Designing a minibinder against triosephosphate isomerase

The target is a bacterial triosephosphate isomerase: MRTKIVAGNWKLNNDKEESKKLIKDLKKALKRKKLKNTRVIVAPTFVNLSSSVKAAKKSKIEVVAQNMHQASNGAFTGEVSADMLKAIGVETVILGHSERRTYFNETDAALAEKVNTVLEKGMETIFCFGELLEDRKSDNHFAVVESQLKNALFHLEAKDWKSIILAYEPVWAIGTGETASPEQAQEMHAFIRGIIEKKYDKKVADDVSILYGGSVKPANAEEIFSKPDVDGGLIGGAALNVKDFTGIINAI

The starting binder has 68 residues: MIDIKIKAKLYTSTIDDEEYVYIFTYYEINGKGPEMYGPRIVDLKDFSEELLNKIVEEVRKAVIKKAQ

The predicted pose of the binder on its target:
């Protein structure tokens, strides 16, 4: 049975005190809940990772990074290495988020290098990918998604996939005024699982968790999470509010 | 009352540059659903009426088993 995952990507939000308070409030909200085969994840900014890990101690909340540089050290001003993250207790990193692909020009080739570093360091990644509106309009979205997965991940061995969580981000649903239906999400998630099965085998495909990275709110979470190939969500704005995030956790 | 919808999408795989058909099958039982029955990818040359008939029969068998 695949692991269910509710991951909150805080993006460029929360200072130190806001991060600690949000985690404290979330710990309180989850105190008496039984999370059956479910992981709860938050992703603060780099400067708040160490204090957030401390705040989340003795709880079911995992703290993960929003990015990682593939180099171990060197002349990469402003970047953070895998070893730096591990030193503060962070073992999981979000890679390939649409905002990084768009605003910071991260390529599939650069992401393949980052994924290799994740595996070499014994870490885990939430790997993000997805098509643009023009891809969907031209009926090219399946080929684009396949290409992203091929270029960044398909050099991996089957055993490496236990360190991979996928997050499908229908970028066309963000910033365009269009909304992905639960059926559209299920269709793409099933396709993603199908190409992994084709490349590897049924066991690899059935074991990988595939998160929906579009707009998820308490009101729509139950329907989205009811789909057989949706294993949870990578949550943006709703993750900044304890009531909303808890509502999404309760829907899984 | 089983309503079955089969959606087929032609695509060219970026892995081997070959043409495939990705088949999504949905069904409803007495208006409840839709549920997806096992998606599949086939070579374009194997996409035929015979294949579609096999998928429909597989869905009928799965629905009968689920009702037991």
């Amino acid at each position: 049975m695949r692991t269910k995952i509710v991951a909150g990507n805080w993006k460029l939000n929360n200072d130190k005190e806001e991060s600690k308070k949000l985690i404290k409030d979330l710990k309180k909200a989850l105190k008496r809940k039984k999370l059956k085969n479910t992981r709860v994840i938050v992703a603060p900014t780099f400067v708040n990772l160490s204090s957030s890990v401390k705040a989340a101690k003795k709880s079911k909340i995992e703290v993960v990074a929003q990015n990682m540089h593939q180099a171990s050290n060197g002349a990469f001003t402003g970047e953070v290495s895998a070893d730096m993250l591990k030193a503060i207790g962070v073992e999981t990193v979000i890679l390939g988020h649409s905002e990084r692909r768009t605003y910071f020009n991260e390529t599939d080739a650069a992401l393949a290098e980052k994924v290799n570093t994740v595996l070499e360091k014994g870490m885990e990644t939430i790997f993000c990918f997805g098509e643009l509106l023009e891809d969907r309009k031209s009926d090219n979205h399946f080929a684009v998604v396949e290409s992203q997965l091929k270029n960044a991940l398909f050099h991996l061995e089957a055993k490496d996939w236990k360190s991979i969580i996928l997050a499908y981000e229908p970028v066309w649903a963000i910033g365009t005024g269009e909304t992905a239906s639960p059926e559209q999400a299920q269709e793409m998630h099933a396709f993603i699982r199908g190409i992994i099965e084709k490349k590897y085998d049924k066991k690899v495909a059935d074991d990988v968790s595939i998160l929906y990275g579009g707009s998820v709110k308490p009101a729509n979470a139950e329907e989205i999470f009811s789909k057989p190939d949706v294993d949870g969500g990578l949550i943006g704005g709703a993750a900044l509010n304890v009531k909303d995030f808890t509502g999404i956790i309760n829907a899984i | 009352m089983i309503d079955i919808k089969i959606k087929a999408k032609l695509y060219t795989s970026t892995i081997d540059d070959e043409e495939y058909v990705y088949i999504f099958t949905y069904y409803e039982i007495n208006g409840k659903g839709p549920e997806m029955y096992g998606p599949r990818i086939v070579d374009l040359k194997d996409f035929s009426e015979e294949l579609l008939n096999k998928i429909v029969e597989e869905v009928r068998k799965a629905v009968i088993k689920k009702a037991q």

All structures here are computed, and every binding outcome is a prediction drawn from their interfaces, not a measurement.

What does Y22Q, in the binder's second strand, do to the starting design? Result: the mutant ranks worse. Neither design settles into a reliable position on the target, so contacts cannot explain the difference. The starting design remains the current lead.

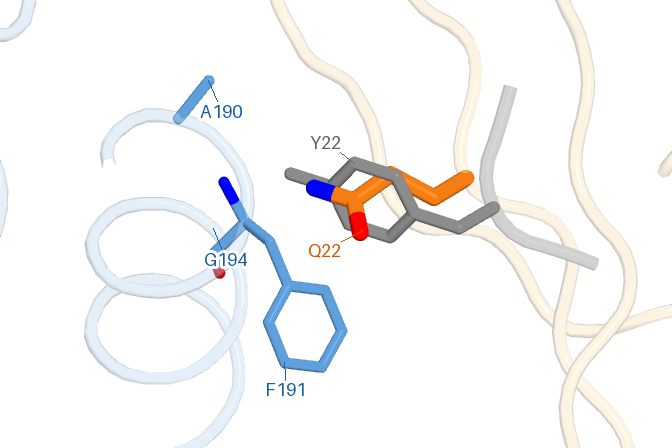
Y22Q near target A190, F191 and G194, with the old side chain gray, the new one orange and target residues blue. Here and below, any dashes link polar atoms that lie close in one sampled model; the text follows the consensus of the predictions, so the two can differ.

How does I41R, in the third strand, fare? Result: predicted binding is stronger, and I41R is carried forward. The binder now has a defined placement, with R41 lying against target K198. Both are positively charged, so that contact is no obvious explanation for the gain.

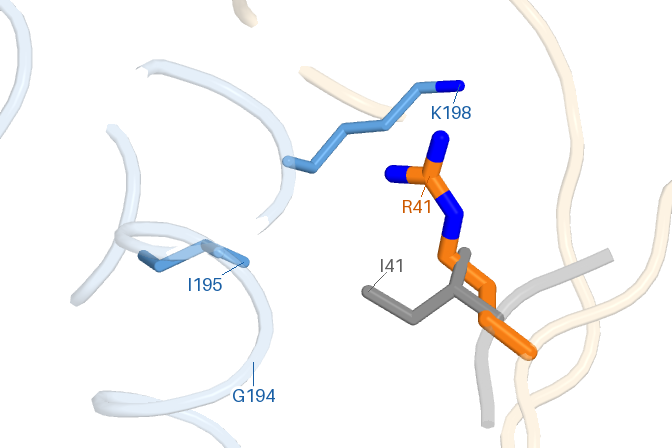
I41R with target G194, I195 and K198.

Can arginine stand in for lysine in the first strand, as K9R? Result: a large predicted loss. K9 makes a salt bridge to target D139, hydrogen-bonds to its backbone and rests on F142, whereas the mutant cannot be placed reliably. Arginine keeps the charge, so its broader tip may be the difficulty.

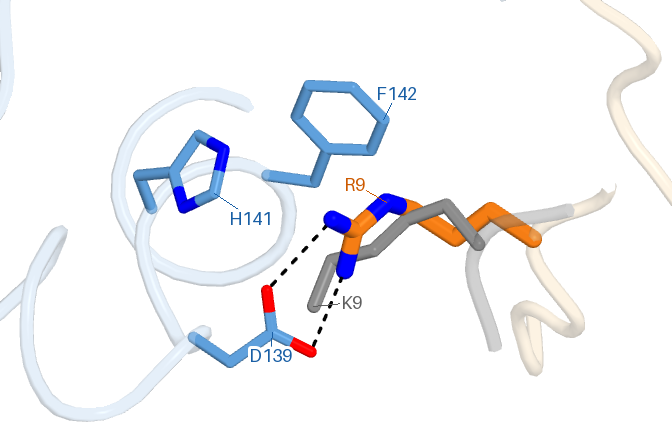
K9R with target D139, H141 and F142.

What happens when Y22F removes a hydroxyl? Result: the mutant ranks far worse than the current lead. Y22 lies against target F191, but with F22 the docking becomes uncertain. Phenylalanine could offer the same ring contact, so the loss is unexplained.

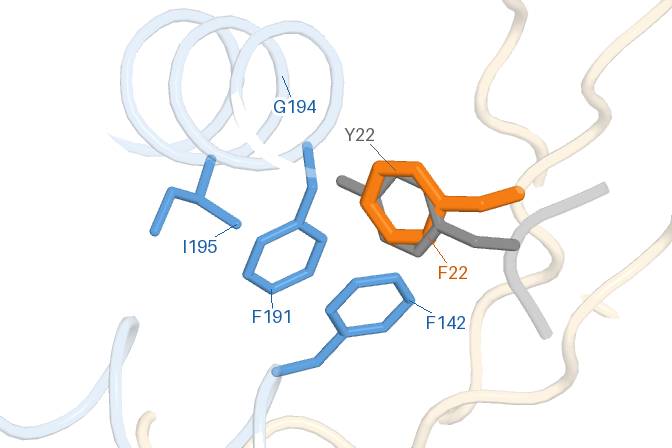
Y22F with target F142, F191, G194 and I195.

And P39L, in the third strand? Result: it ranks better and becomes the current lead. Both side chains touch target A190, but the binder shifts. Its Y11 gains target A143, its Y20 gains K198, and its K9 trades a salt bridge with D139 for one with E187, which binder K7 lets go. Leucine may suit the strand better, since proline lacks the backbone NH used in sheet hydrogen bonds.

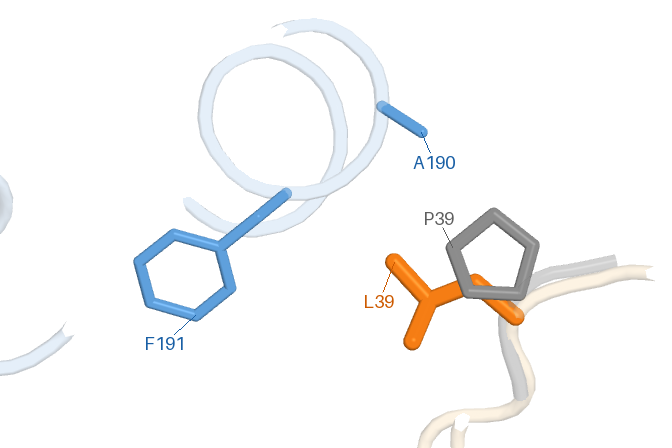
P39L with target A190 and F191.

What comes of pairing M36A with L39M in that strand? Result: predicted binding is weaker. M36 spans target Q186, E187 and A190, while the short alanine reaches only Q186. M39 keeps the contact with A190, but the binder moves, parting its Y22 from target I195 and its F24 from F191. Lost nonpolar packing is a plausible cause, though neither mutation can be singled out.

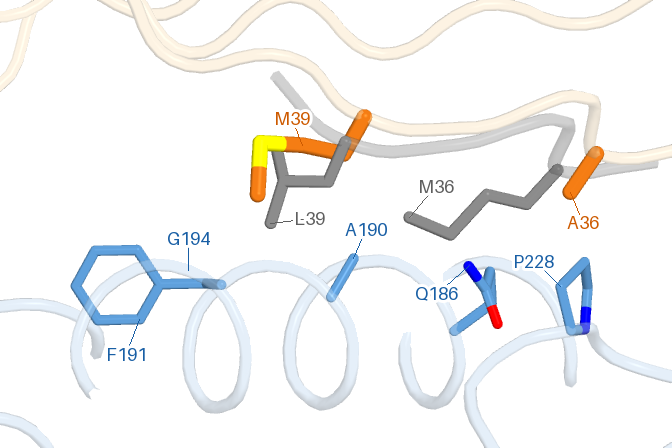
M36A and L39M with target Q186, A190, F191 and G194, the old binder laid onto the new pose.

What about L39T alone? Result: a predicted loss. Threonine, shorter and more polar than leucine, only grazes target A190. The binder shifts, its Y20 leaving target K198 and its Y22 leaving I195. Leucine's reach probably helps seat the sheet, and L39 stays.

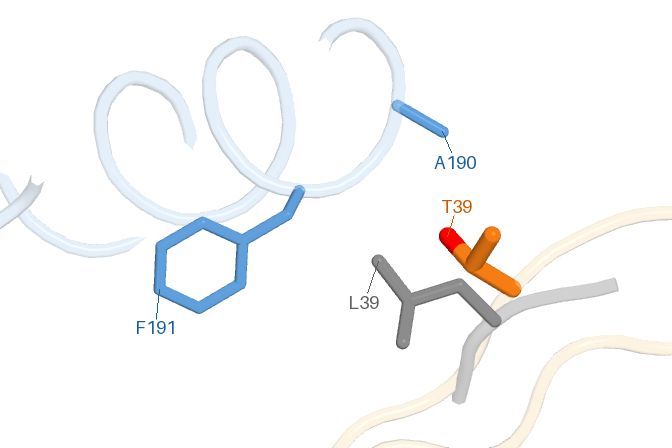
L39T with target A190 and F191.

How does F24L, in the second strand, compare? Result: the mutant ranks worse. F24 contacts target F142, E187 and F191, and leucine retains only F142. Being hydrophobic is apparently not enough here, where a flat ring can span both target phenylalanines.

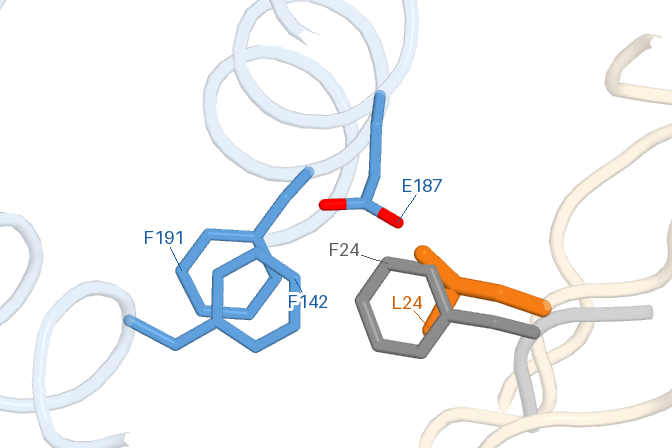
F24L with target F142, E187 and F191.

Suppose S13L, in the first strand, accompanies F24W? Result: predicted binding is much weaker. S13's hydrogen bond to target E146 and F24's packing give way to an uncertain placement. Leucine's side chain cannot make that bond, and tryptophan may crowd the site, so either could be responsible.

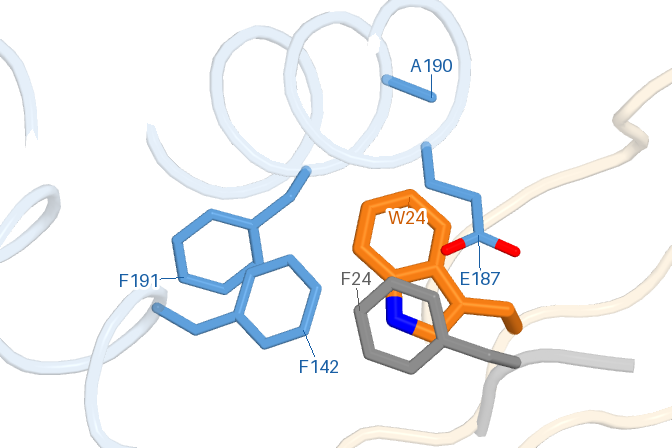
F24W with target F142, E187, A190 and F191.

What does Y20R do in the second strand? Result: it ranks far worse. Y20 both leans on target K198 and hydrogen-bonds to it, while the mutant has no dependable binding position. Replacing that ring with a positive charge probably removes packing and adds repulsion.

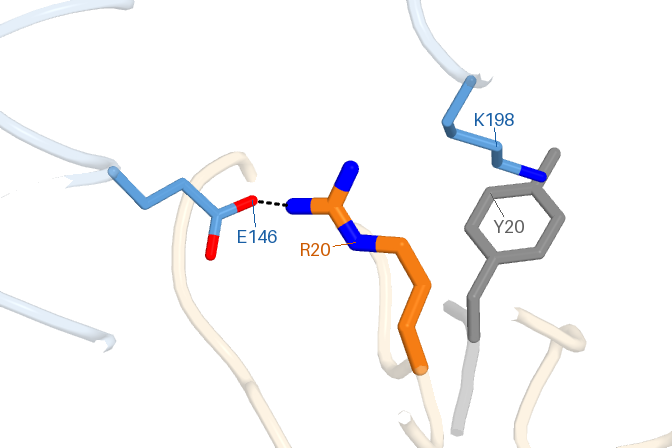
Y20R with target E146 and K198.

What if one residue grows and another shrinks, with Y11W and Y22V? Result: predicted binding weakens. W11 keeps tyrosine's contacts with target F142, A143 and F191 but loses its hydrogen bond to E146. V22 touches only target F142, where Y22 covers F191, G194 and I195. The binder also shifts, pulling its F24 off F191. Either mutation could account for the loss.

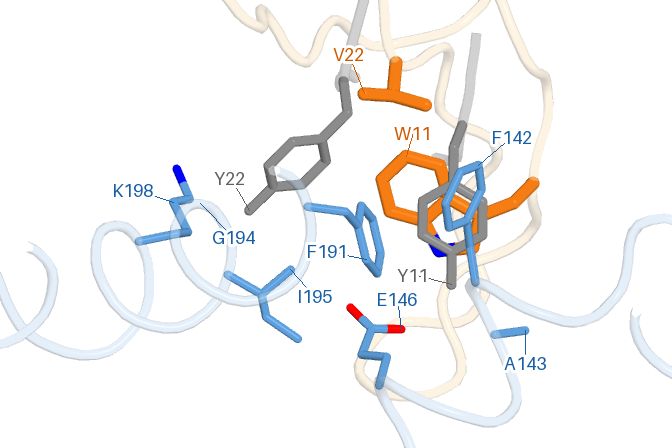
Y11W and Y22V with target F142, A143, E146, F191, G194 and I195.

How do F24Y and M36L fare together? Result: a large predicted loss. In the current lead, both positions press on target E187, with F24 also meeting F142 and F191, and M36 meeting Q186 and A190. The mutant's placement is unreliable. A hydroxyl among nonpolar rings could be costly, but so could leucine's branching.

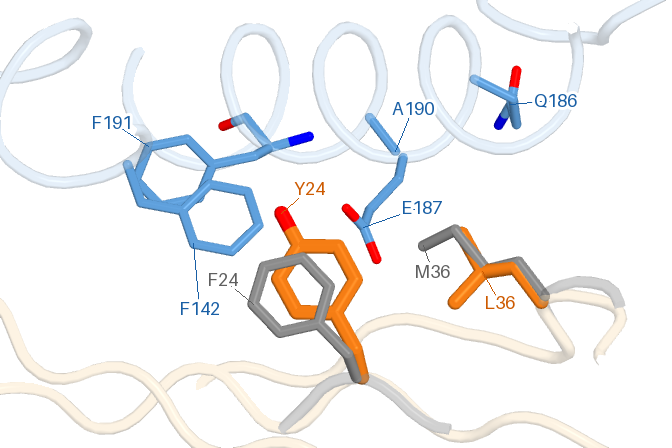
F24Y and M36L with target F142, Q186, E187, A190 and F191, the mutant laid onto the earlier pose.

What follows from E18N, in the second strand? Result: the mutant ranks far worse. E18 forms a salt bridge with target K198, and with the shorter, neutral asparagine no clear docking emerges. The acid may matter here because binder R41 puts another positive charge beside that lysine.

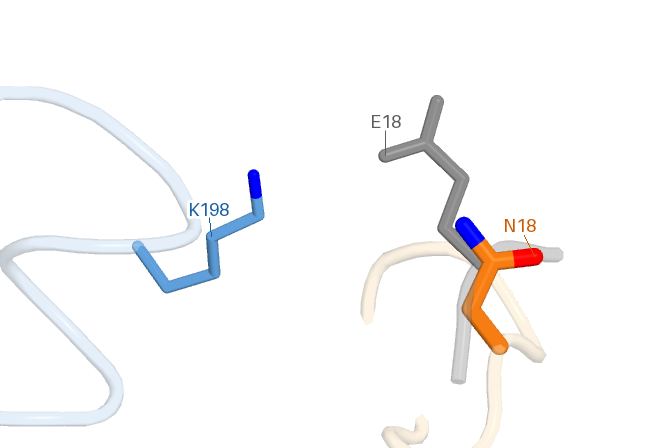
E18N with target K198, the mutant laid onto the earlier pose.

What if Y22F returns, this time with M36F? Result: predicted binding is much stronger, and both mutations are carried forward. F22 covers target F191, G194 and I195, as tyrosine does, and F36 lies on Q186 and E187. Binder K9 switches back from target E187 to D139, while binder Y11 and D16 gain packing on E146 and K199, respectively. Y22F alone ranks far worse on the earlier lead with P39, so its effect may depend on its neighbors. M36F is not tested alone, and the credit goes to the pair.

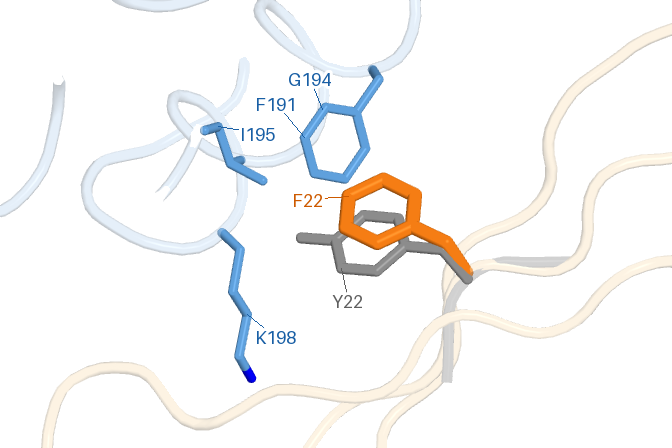
Y22F with target F191, G194, I195 and K198.

What does D16W do in the loop between the first two strands? Result: a large predicted loss. Tryptophan touches target E146, F154 and K199 and hydrogen-bonds to E146, but gives up aspartate's salt bridge to K199. Binder I15 moves from target K198 toward E146 and K150, and binder K9 loses its bridge to D139. The new contacts seem not to repay the lost charge pairs.

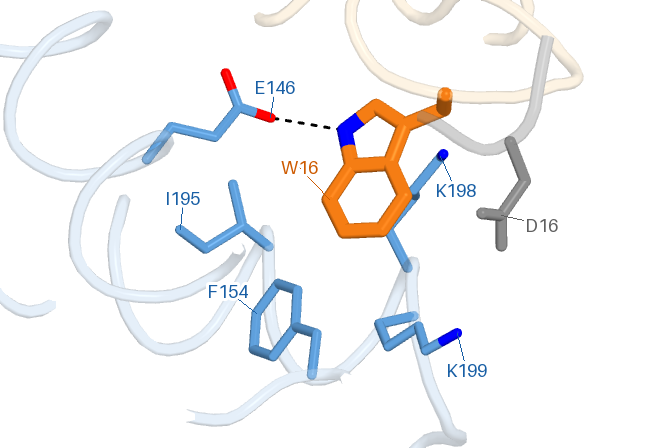
D16W with target E146, F154, K198 and K199, the old binder laid onto the new pose.

What about exchanging two rings, through F24M and F36R? Result: the mutant ranks worse. M24, like leucine before it, holds only target F142. R36 gains a salt bridge to target E187 and touches E183 and Q184, but approaches the like-charged target R136. Binder Y26 also leaves E187. Reduced packing or repulsion could each contribute.

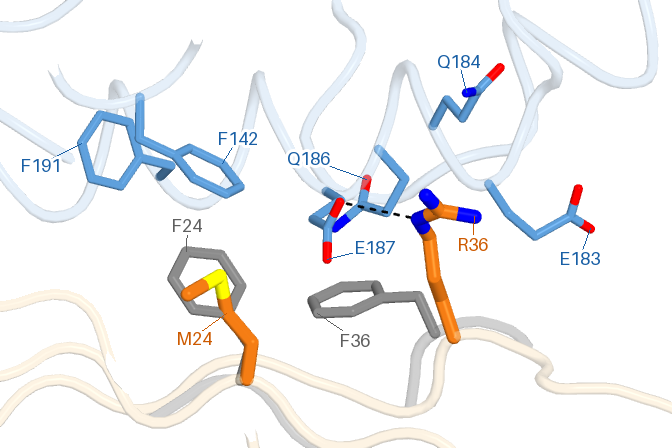
F24M and F36R with target F142, E183, Q184, E187 and F191.

What happens with E28S, in the second strand, plus the reversal R41I? Result: a predicted gain, and both are kept. Position 28 has no lasting target contact either way. I41 gives up arginine's salt bridge to target E197, but sits on G194 and K198 without a repelling charge. Binder I15 gains target I195, while binder E18 loses its bridge to K198 and binder Y20 its hydrogen bond to E146. Isoleucine may suit the binder now that it is seated, though E28S could contribute too.

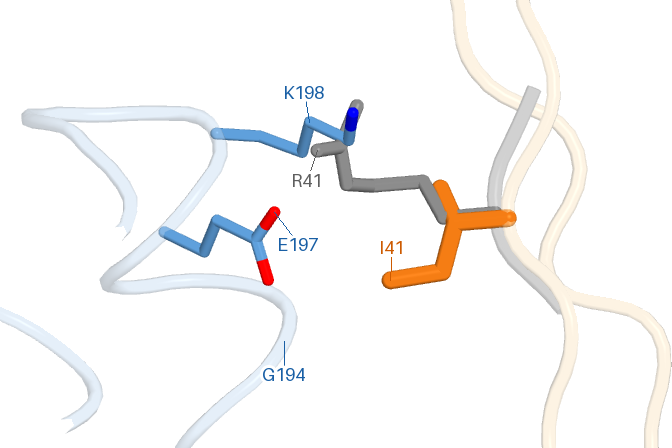
R41I with target G194, E197 and K198.

This mutant is the best overall. It carries Y22F, E28S, M36F and P39L, ranks far better than the start and has a confidently predicted interface: MIDIKIKAKLYTSTIDDEEYVFIFTYYSINGKGPEFYGLRIVDLKDFSEELLNKIVEEVRKAVIKKAQ

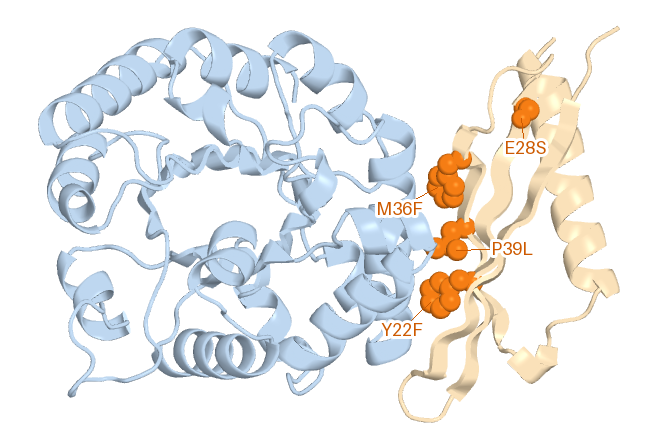
The final complex, with the target pale blue, the binder pale orange and side chains that differ from the start as orange spheres.

What, then, does this target want? The predictions favor a sheet that lays aromatic side chains across its helices. Binder Y11, F22 and F24 surround target F191 and reach F142 and I195. Binder F36 and L39 cover the stretch from target Q186 to A190, while binder I15, Y20 and I41 lie against K198.

Around this core, the predictions favor matched polar partners: binder K9 for target D139, D16 for K199, the hydroxyls of Y11 and S13 for E146, and Y26 for E187. They disfavor arginine at binder positions 9 and 20, proline or threonine at 39, and tryptophan at 16. Every mutant replacing F24 ranks worse, although only leucine is tested alone. Preferences at binder positions 22 and 41, and perhaps the need for an acid at 18, appear to depend on the rest of the design.